The target is a phage protein.

Target sequence: MFALQNKNTKQIMKVSYYFTNSDAGVEFDSQGDYFYLENDREELKKLLEFYREEGKITQFDDYPECGVGELDGYEIVEIELVVK

Starting binder sequence: GSRNLRVRLRLDDGSTVSVLLTLFEDDDGNSYAILRYPDDIEISDDFIKKLVKFFRALIQRFLPVDLDDDDYDASVDRFVGEDTVYQVFLFQRR

Predicted complex (target, then binder):
Amino acid sequence: MFALQNKNTKQIMKVSYYFTNSDAGVEFDSQGDYFYLENDREELKKLLEFYREEGKITQFDDYPECGVGELDGYEIVEIELVVK
Amino acid sequence: GSRNLRVRLRLDDGSTVSVLLTLFEDDDGNSYAILRYPDDIEISDDFIKKLVKFFRALIQRFLPVDLDDDDYDASVDRFVGEDTVYQVFLFQRR
Repeated sequence: MFALQNKNTKQIMKVSYYFTNSDAGVEFDSQGDYFYLENDREELKKLLEFYREEGKITQFDDYPECGVGELDGYEIVEIELVVK
Repeated sequence: GSRNLRVRLRLDDGSTVSVLLTLFEDDDGNSYAILRYPDDIEISDDFIKKLVKFFRALIQRFLPVDLDDDDYDASVDRFVGEDTVYQVFLFQRR
């Protein structure tokens, strides 16, 4: 399982799902509602490549993961969920 | 399967309301997104149409379904009960 981790703060990226009267999407925010996790590392790679090309994630399209937010300083890490 | 999600509704005055979204698939292979919000909030019909694409993407992310436009008809419906609007997005298998 893979996540995005901030190189400096070590926080794992989260998302919130939102809509307004004019748009809808995801907001990438380390204080968001849900951890943003992927089983496939390539999905996170595509997200980071899109972010580098666009300078930010666009507000709304056909995919929730292409939302708004700042991904500067985030890198892909492998994580393990441990149940105690 | 089914999932319940917190979704943030941002109003024109800059305030935010947390609303409940339920995503599920029935035994016939139809998929649903049910958005519940207070009845004193109005969402335009034009924006409801835009939300169809957003909720299709959310269903595909959280449920093991592929809602191809060629295979599914999308429709919307609305119910009001006990001061709550239930906005339903239905993706019905052809």

Every structure and every shift in binding described here is computed rather than measured, and reflects how a structure prediction model rates each variant's interface.

Round 1 makes the changes L9V/L51F/F62L to the starting design, which serves as the first reference. The binder's Leu9, on its first strand, and Leu51, on its first helix, both pack against target Phe19, while Phe62 on the same helix rests on target Tyr17. Predicted affinity is about the same, so the reference stays. Val9 and Phe51 still meet Phe19, and Phe51 also reaches target Ala24, but Leu62 only grazes Tyr17. The pocket around Phe19 seems to accept some reshuffling of hydrophobic side chains, although gains and losses could be cancelling.

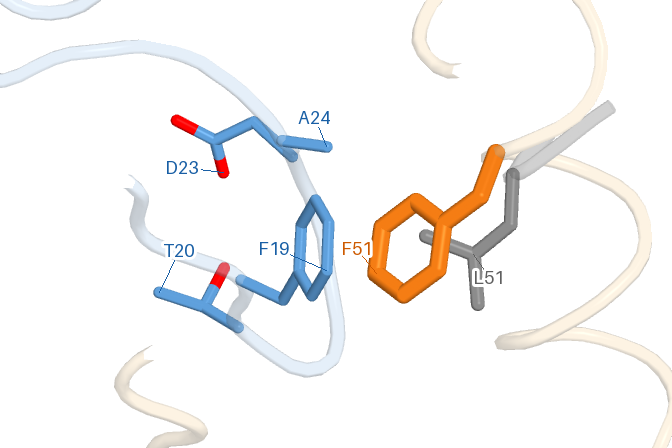
L51F beside target Phe19, Thr20, Asp23 and Ala24, with the old side chain in gray, the new one in orange and the target's residues in blue. In every panel, a dashed line is a polar contact in that particular model; the discussion ignores those that don't recur across predictions.

Round 2 tries L9P/F47T/L58F. In the binder, Leu9 touches target Phe19, Phe47 lies along the target from Phe19 to Asp23, and Leu58 packs against target Tyr17. The variant scores below the reference, and the model cannot place it on the target with confidence. Proline is a plausible culprit, since it lacks a backbone NH and would distort the strand that pairs with the target, but the two helix changes may contribute.

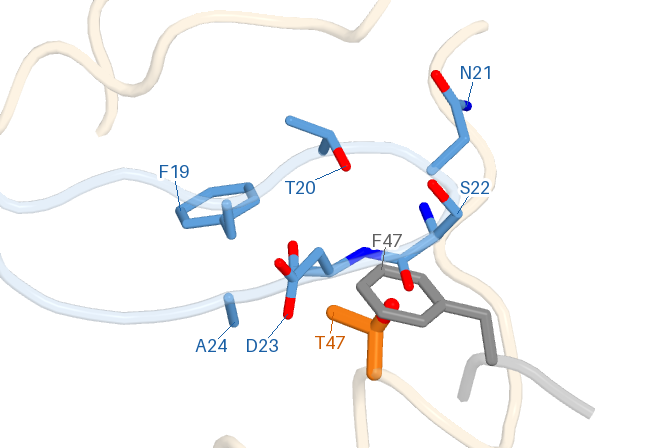
F47T and the target stretch from Phe19 to Ala24.

Round 3 tests K53R alone, at a helix position where the binder's lysine just brushes target Phe60 and Asp62. The score is essentially unmoved, and the lysine is kept. Arg53 makes equally faint contact, now with target Tyr63 and Pro64. Exchanging one long positive side chain for another apparently matters little at the rim of the interface.

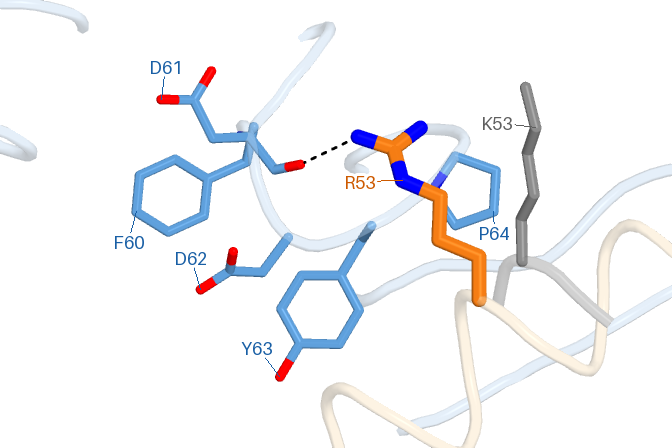
K53R near target residues Phe60 to Pro64.

In round 4, V7Q/L58R replaces the binder's Val7, which packs against target Tyr17, Tyr18 and Phe19, and Leu58, which also touches Tyr17. This is a poorer predicted binder, with no reliable docked arrangement. Both changes bring polar groups onto an aromatic surface, where they would probably give up water without finding good partners.

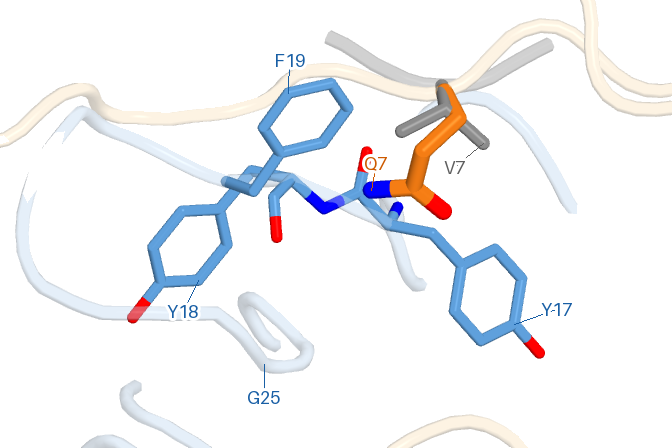
V7Q, laid onto the reference pose, with target Tyr17, Tyr18, Phe19 and Gly25.

Round 5 pairs R10H/F54L. The binder's Arg10 packs against target Tyr18 and Thr20, makes a backbone hydrogen bond with Phe19 and forms a salt bridge with Glu27. Its Phe54 lies against target Ala24, Gly25 and Phe60. Predicted affinity is much higher, and this variant becomes the reference.

The binder settles into a shifted position. His10 keeps the packing and backbone bond and now hydrogen-bonds to Glu27, while Leu54 meets target Phe19, Ser22 and Asp23. Binder Arg8 trades its salt bridge with target Asp33 for one with Glu27 and gains a hydrogen bond to Ser16. The smaller leucine may let the helix sit more comfortably, but this round cannot divide the credit between the two changes.

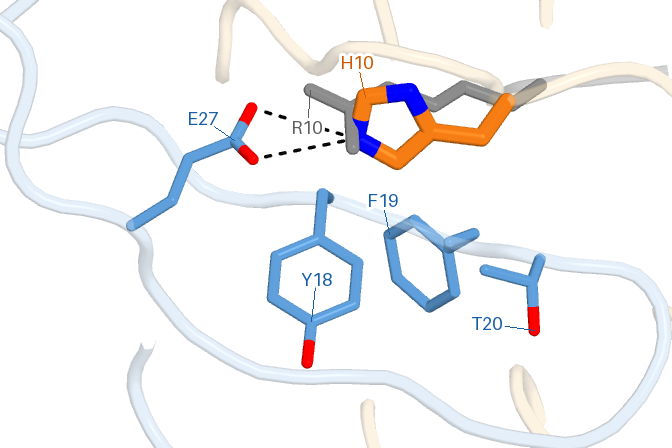
R10H with target Tyr18, Phe19, Thr20 and Glu27.

Round 6 applies L54S/F55L to neighbors on the binder's helix. Leu54 touches target Phe19, Ser22 and Asp23, and Phe55 also packs against Phe19. The variant is far inferior by the score. Ser54 hydrogen-bonds to the backbone of Asp23 but no longer reaches Phe19, although Leu55 still does, and binder Arg8 loses its links to target Ser16 and Glu27. The new hydrogen bond is probably poor compensation for thinner hydrophobic cover over Phe19.

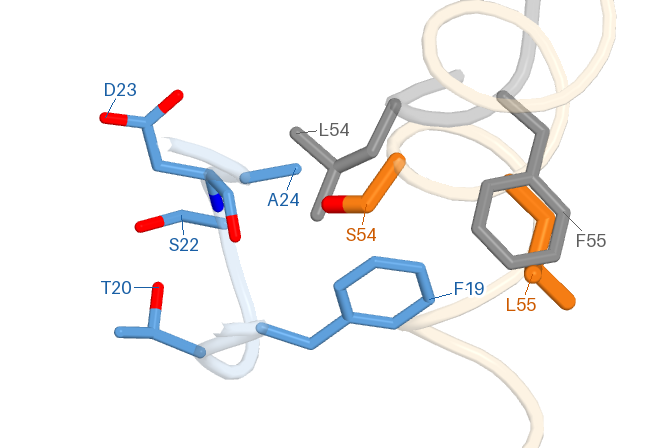
L54S/F55L with target Phe19, Thr20, Ser22, Asp23 and Ala24.

Round 7 brings L9H/D69P/V88I. Of these binder residues, only Leu9 has a steady partner in the target, Phe19; Asp69 sits in a loop and Val88 on a later strand. Predicted affinity falls sharply, and no dependable complex emerges. Position 9 tolerated valine in round 1, so a polar ring may be unwelcome in this greasy pocket. The other changes could also disturb the binder's own fold.

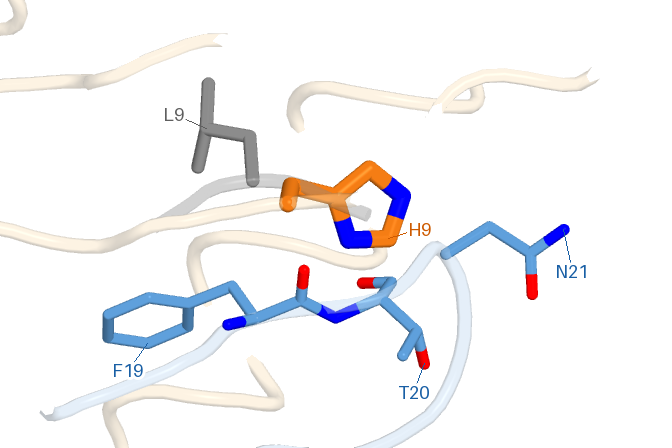
L9H, laid onto the reference pose, with target Phe19, Thr20 and Asn21.

Round 8 is D12W/L54E. The binder's loop residue Asp12 hydrogen-bonds to target Asn21, and Leu54 lies against target Phe19, Ser22 and Asp23. Together the changes are predicted to weaken binding greatly, leaving the binder's placement uncertain. Glutamate would put a negative charge beside both a hydrophobic ring and an aspartate, while tryptophan removes a small hydrogen-bond acceptor. Either could account for the loss.

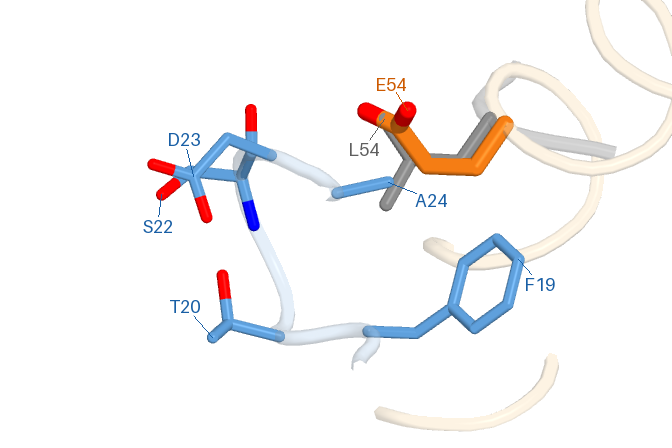
L54E with target Phe19, Thr20, Ser22, Asp23 and Ala24.

Round 9 combines L5W/R8Y/F47M. Binder Leu5 hardly reaches target Tyr34, and Phe47 now packs against target Thr20 and Asn21. Binder Arg8 is much busier: its backbone pairs with target Tyr17 and Phe19, and its side chain touches Tyr18, hydrogen-bonds to Ser16 and forms salt bridges with Glu27 and Asp29. The result scores far below the reference and yields no trustworthy pose. Tyrosine could keep the backbone bonds but cannot supply the positive charge, which is a likely cost among the three changes.

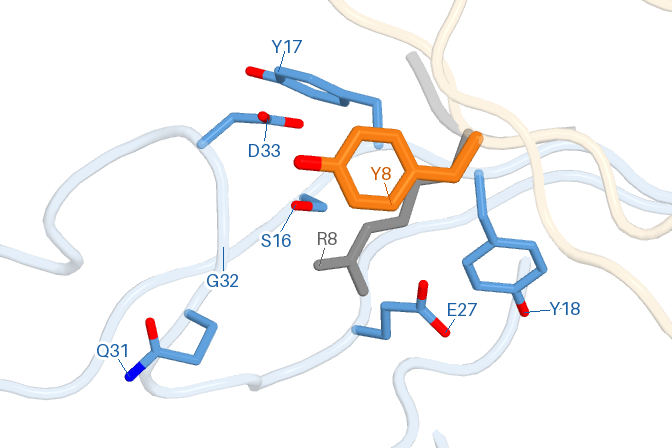
R8Y, laid onto the reference pose, with target residues including Ser16, Tyr18, Glu27 and Asp33.

Round 10 makes L5R/R6K/R8Y along the binder's first strand. Leu5 and Arg8 start with the contacts just described, and Arg6 packs against target Asp33 and has a backbone hydrogen bond with Tyr34. This is a much poorer predicted binder, again without a convincing placement. R8Y is common to this round and the previous one, which adds to the suspicion that the acidic patch needs Arg8, though neither round isolates it. A new arginine at position 5 does not rescue the variant.

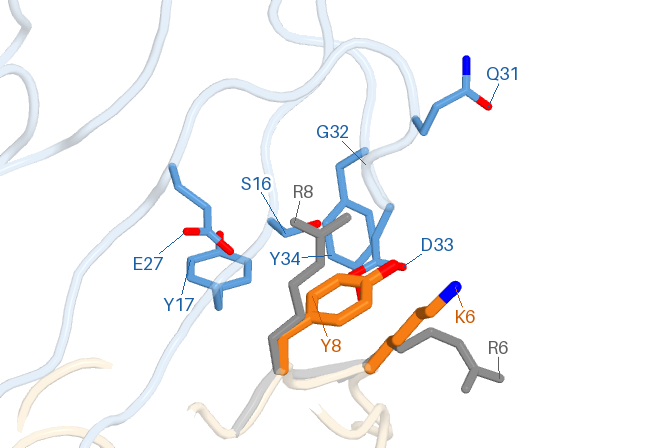
R8Y and R6K, laid onto the reference pose, with target residues including Ser16, Glu27, Asp33 and Tyr34.

In round 11 the changes are R6G/K50G/F55Y. The binder's Arg6 contacts target Asp33 and Tyr34, Lys50 touches target Asn21, and Phe55 packs against target Phe19. Predicted affinity is far lower, and the model finds no pose it can support. Glycines remove side-chain contacts and tend to loosen both strands and helices, and the tyrosine may push a hydroxyl into the hydrophobic pocket. These effects cannot be separated here.

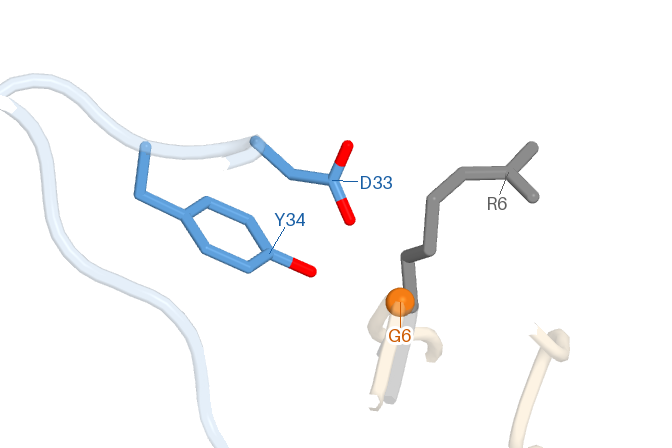
R6G with target Asp33 and Tyr34.

Round 12 tries H10R/F47V/A57Y. Binder His10 contacts target Tyr18, Phe19, Thr20 and Glu27, Phe47 rests on target Thr20 and Asn21, and Ala57 has no steady partner. The variant is superior by the score and takes over as the reference, with Leu54 still in place.

The pose shifts again. Arg10 recovers its salt bridge with Glu27, while binder Arg8 leaves Glu27 and returns to target Asp33. Val47 packs against target Phe19, Asn21 and Ser22, and Tyr57 only skims target Val26 and Tyr36. A compact hydrophobic residue at 47 and the restored charge at 10 are both plausible contributors. Since arginine is back, histidine is evidently not required for a score well above the start.

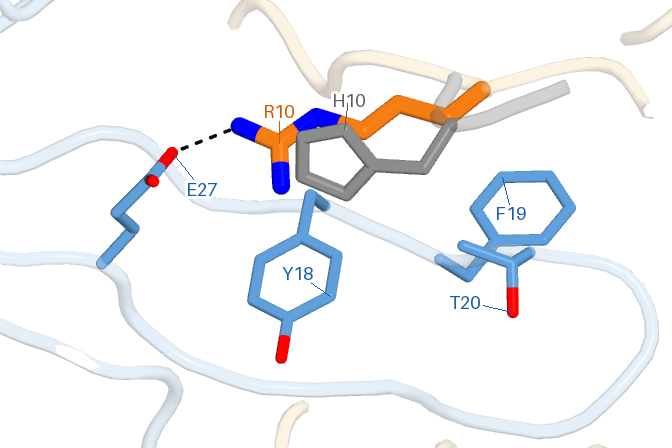
H10R with target Tyr18, Phe19, Thr20 and Glu27.

Round 13 makes the single change F62Y, where the binder's phenylalanine packs against target Tyr17. It is predicted to strengthen binding, and the variant is adopted as the reference. Tyr62 keeps the packing and adds a hydrogen bond to Tyr17, and binder Arg8 gains a salt bridge with target Asp29. The gain belongs to this one change, probably because the hydroxyl finds a partner without sacrificing the ring's contact.

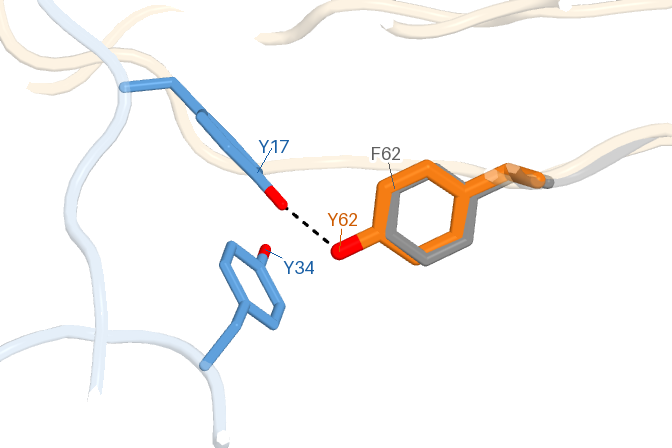
F62Y with target Tyr17 and Tyr34.

Round 14 introduces N4Q/L5M/L54Y. The binder's Asn4 grazes target Tyr34, Leu5 now packs against that ring, and Leu54 has come to lie against target Gly25. The variant scores well below the reference, by a wide margin, and cannot be docked with confidence. A bulky tyrosine may not fit where the helix approaches the target's backbone so closely. That would agree with the improvement when Phe54 gave way to leucine, though both rounds include other changes.

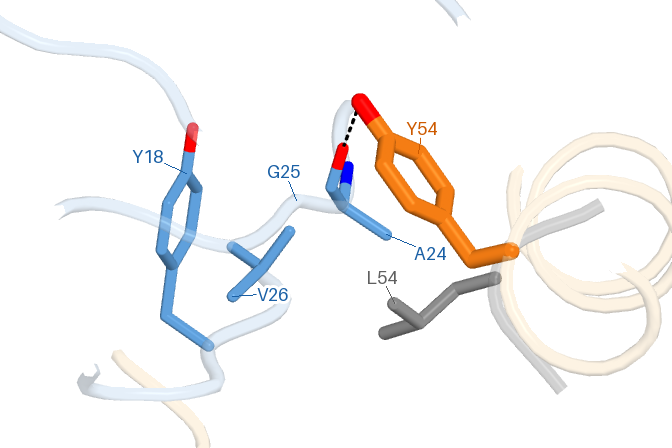
L54Y with target Tyr18, Ala24, Gly25 and Val26.

Round 15 tests V7A/S44N/L58P. Binder Val7 packs against target Tyr17, Tyr18 and Phe19, Ser44 is at the fringe near target Asn21, and Leu58 touches Tyr17. Predicted affinity drops steeply, with no settled binding position. Alanine would leave a gap against the aromatic residues, and proline would probably kink the helix as well as removing the leucine's packing.

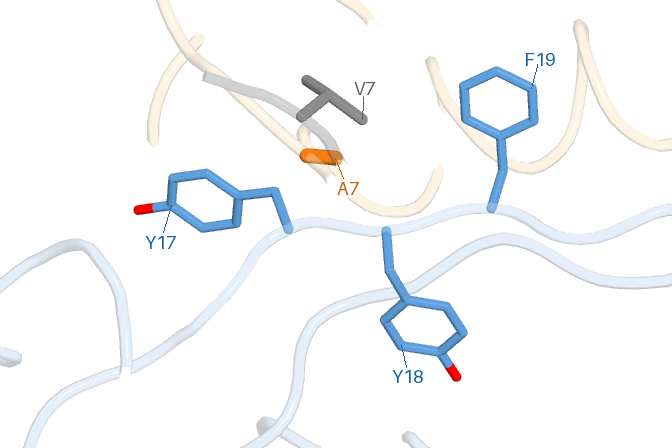
V7A, laid onto the reference pose, with target Tyr17, Tyr18 and Phe19.

Round 16 reverses one earlier change with Y57A, removing a binder tyrosine that now packs against target Val26. The variant scores level with the reference, which is retained. Ala57 touches target Phe60 instead, and binder Val47 loses its contact with target Phe19. The large ring appears dispensable, so the gain in round 12 more likely came from H10R, F47V or both.

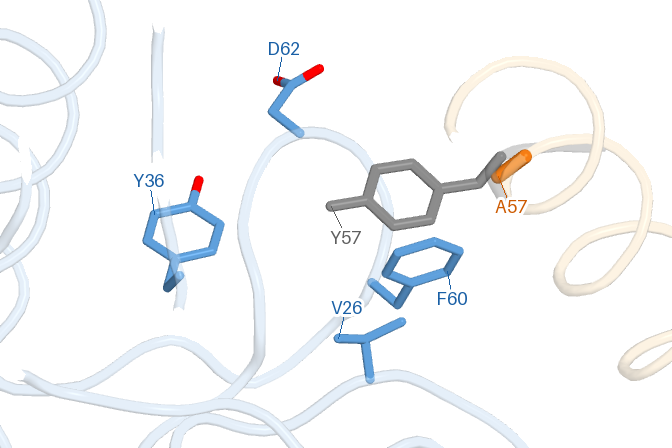
Y57A with target Val26, Tyr36, Phe60 and Asp62.

The best design overall is the one from round 13, which carries F47V/F54L/A57Y/F62Y relative to the start. Its predicted affinity is far higher than the starting design's, and its interface is modelled with confidence.

Final binder sequence: GSRNLRVRLRLDDGSTVSVLLTLFEDDDGNSYAILRYPDDIEISDDVIKKLVKLFRYLIQRYLPVDLDDDDYDASVDRFVGEDTVYQVFLFQRR

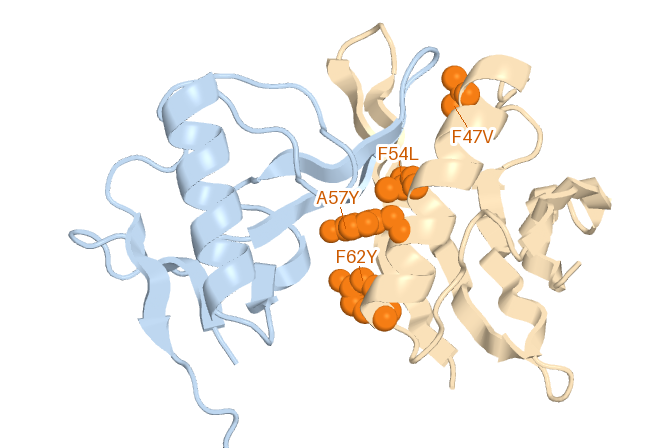
The final complex, with the target in pale blue, the binder in pale orange and the side chains that differ from the start as orange spheres.

The predictions favor a binder whose first strand pairs with the target's backbone at Tyr17 and Phe19, through binder positions 8 and 10. One face of that strand is positive, with Arg6 meeting target Asp33, Arg8 meeting Asp29 and Asp33, and Arg10 meeting Glu27, a partner that histidine can also engage. The other face is hydrophobic. Binder Val7 and Leu9 join Val19, Leu35, Ile43, Val47 and Leu51 in surrounding target Phe19.

On the helix, the favored designs have modest hydrophobic side chains, with valine at 47 and leucine at 54 and 58. Tyrosine at 62, which both packs against and hydrogen-bonds to target Tyr17, is the one improvement traced to a single change. Polar contacts line the edges, from binder Asp12 to target Asn21, Lys50 to Asp23 and Arg61 to Glu38, while positions 53 and 57 show little preference among the residues tried.

The predictions argue against proline or glycine in the contacting strand and helix, polar or charged side chains against target Tyr17 and Phe19 at binder positions 7, 9 and 58, loss of Arg8, and a polar or bulky residue at 54. These warnings come from changes made in combination, so each is less certain than the preference for Tyr62.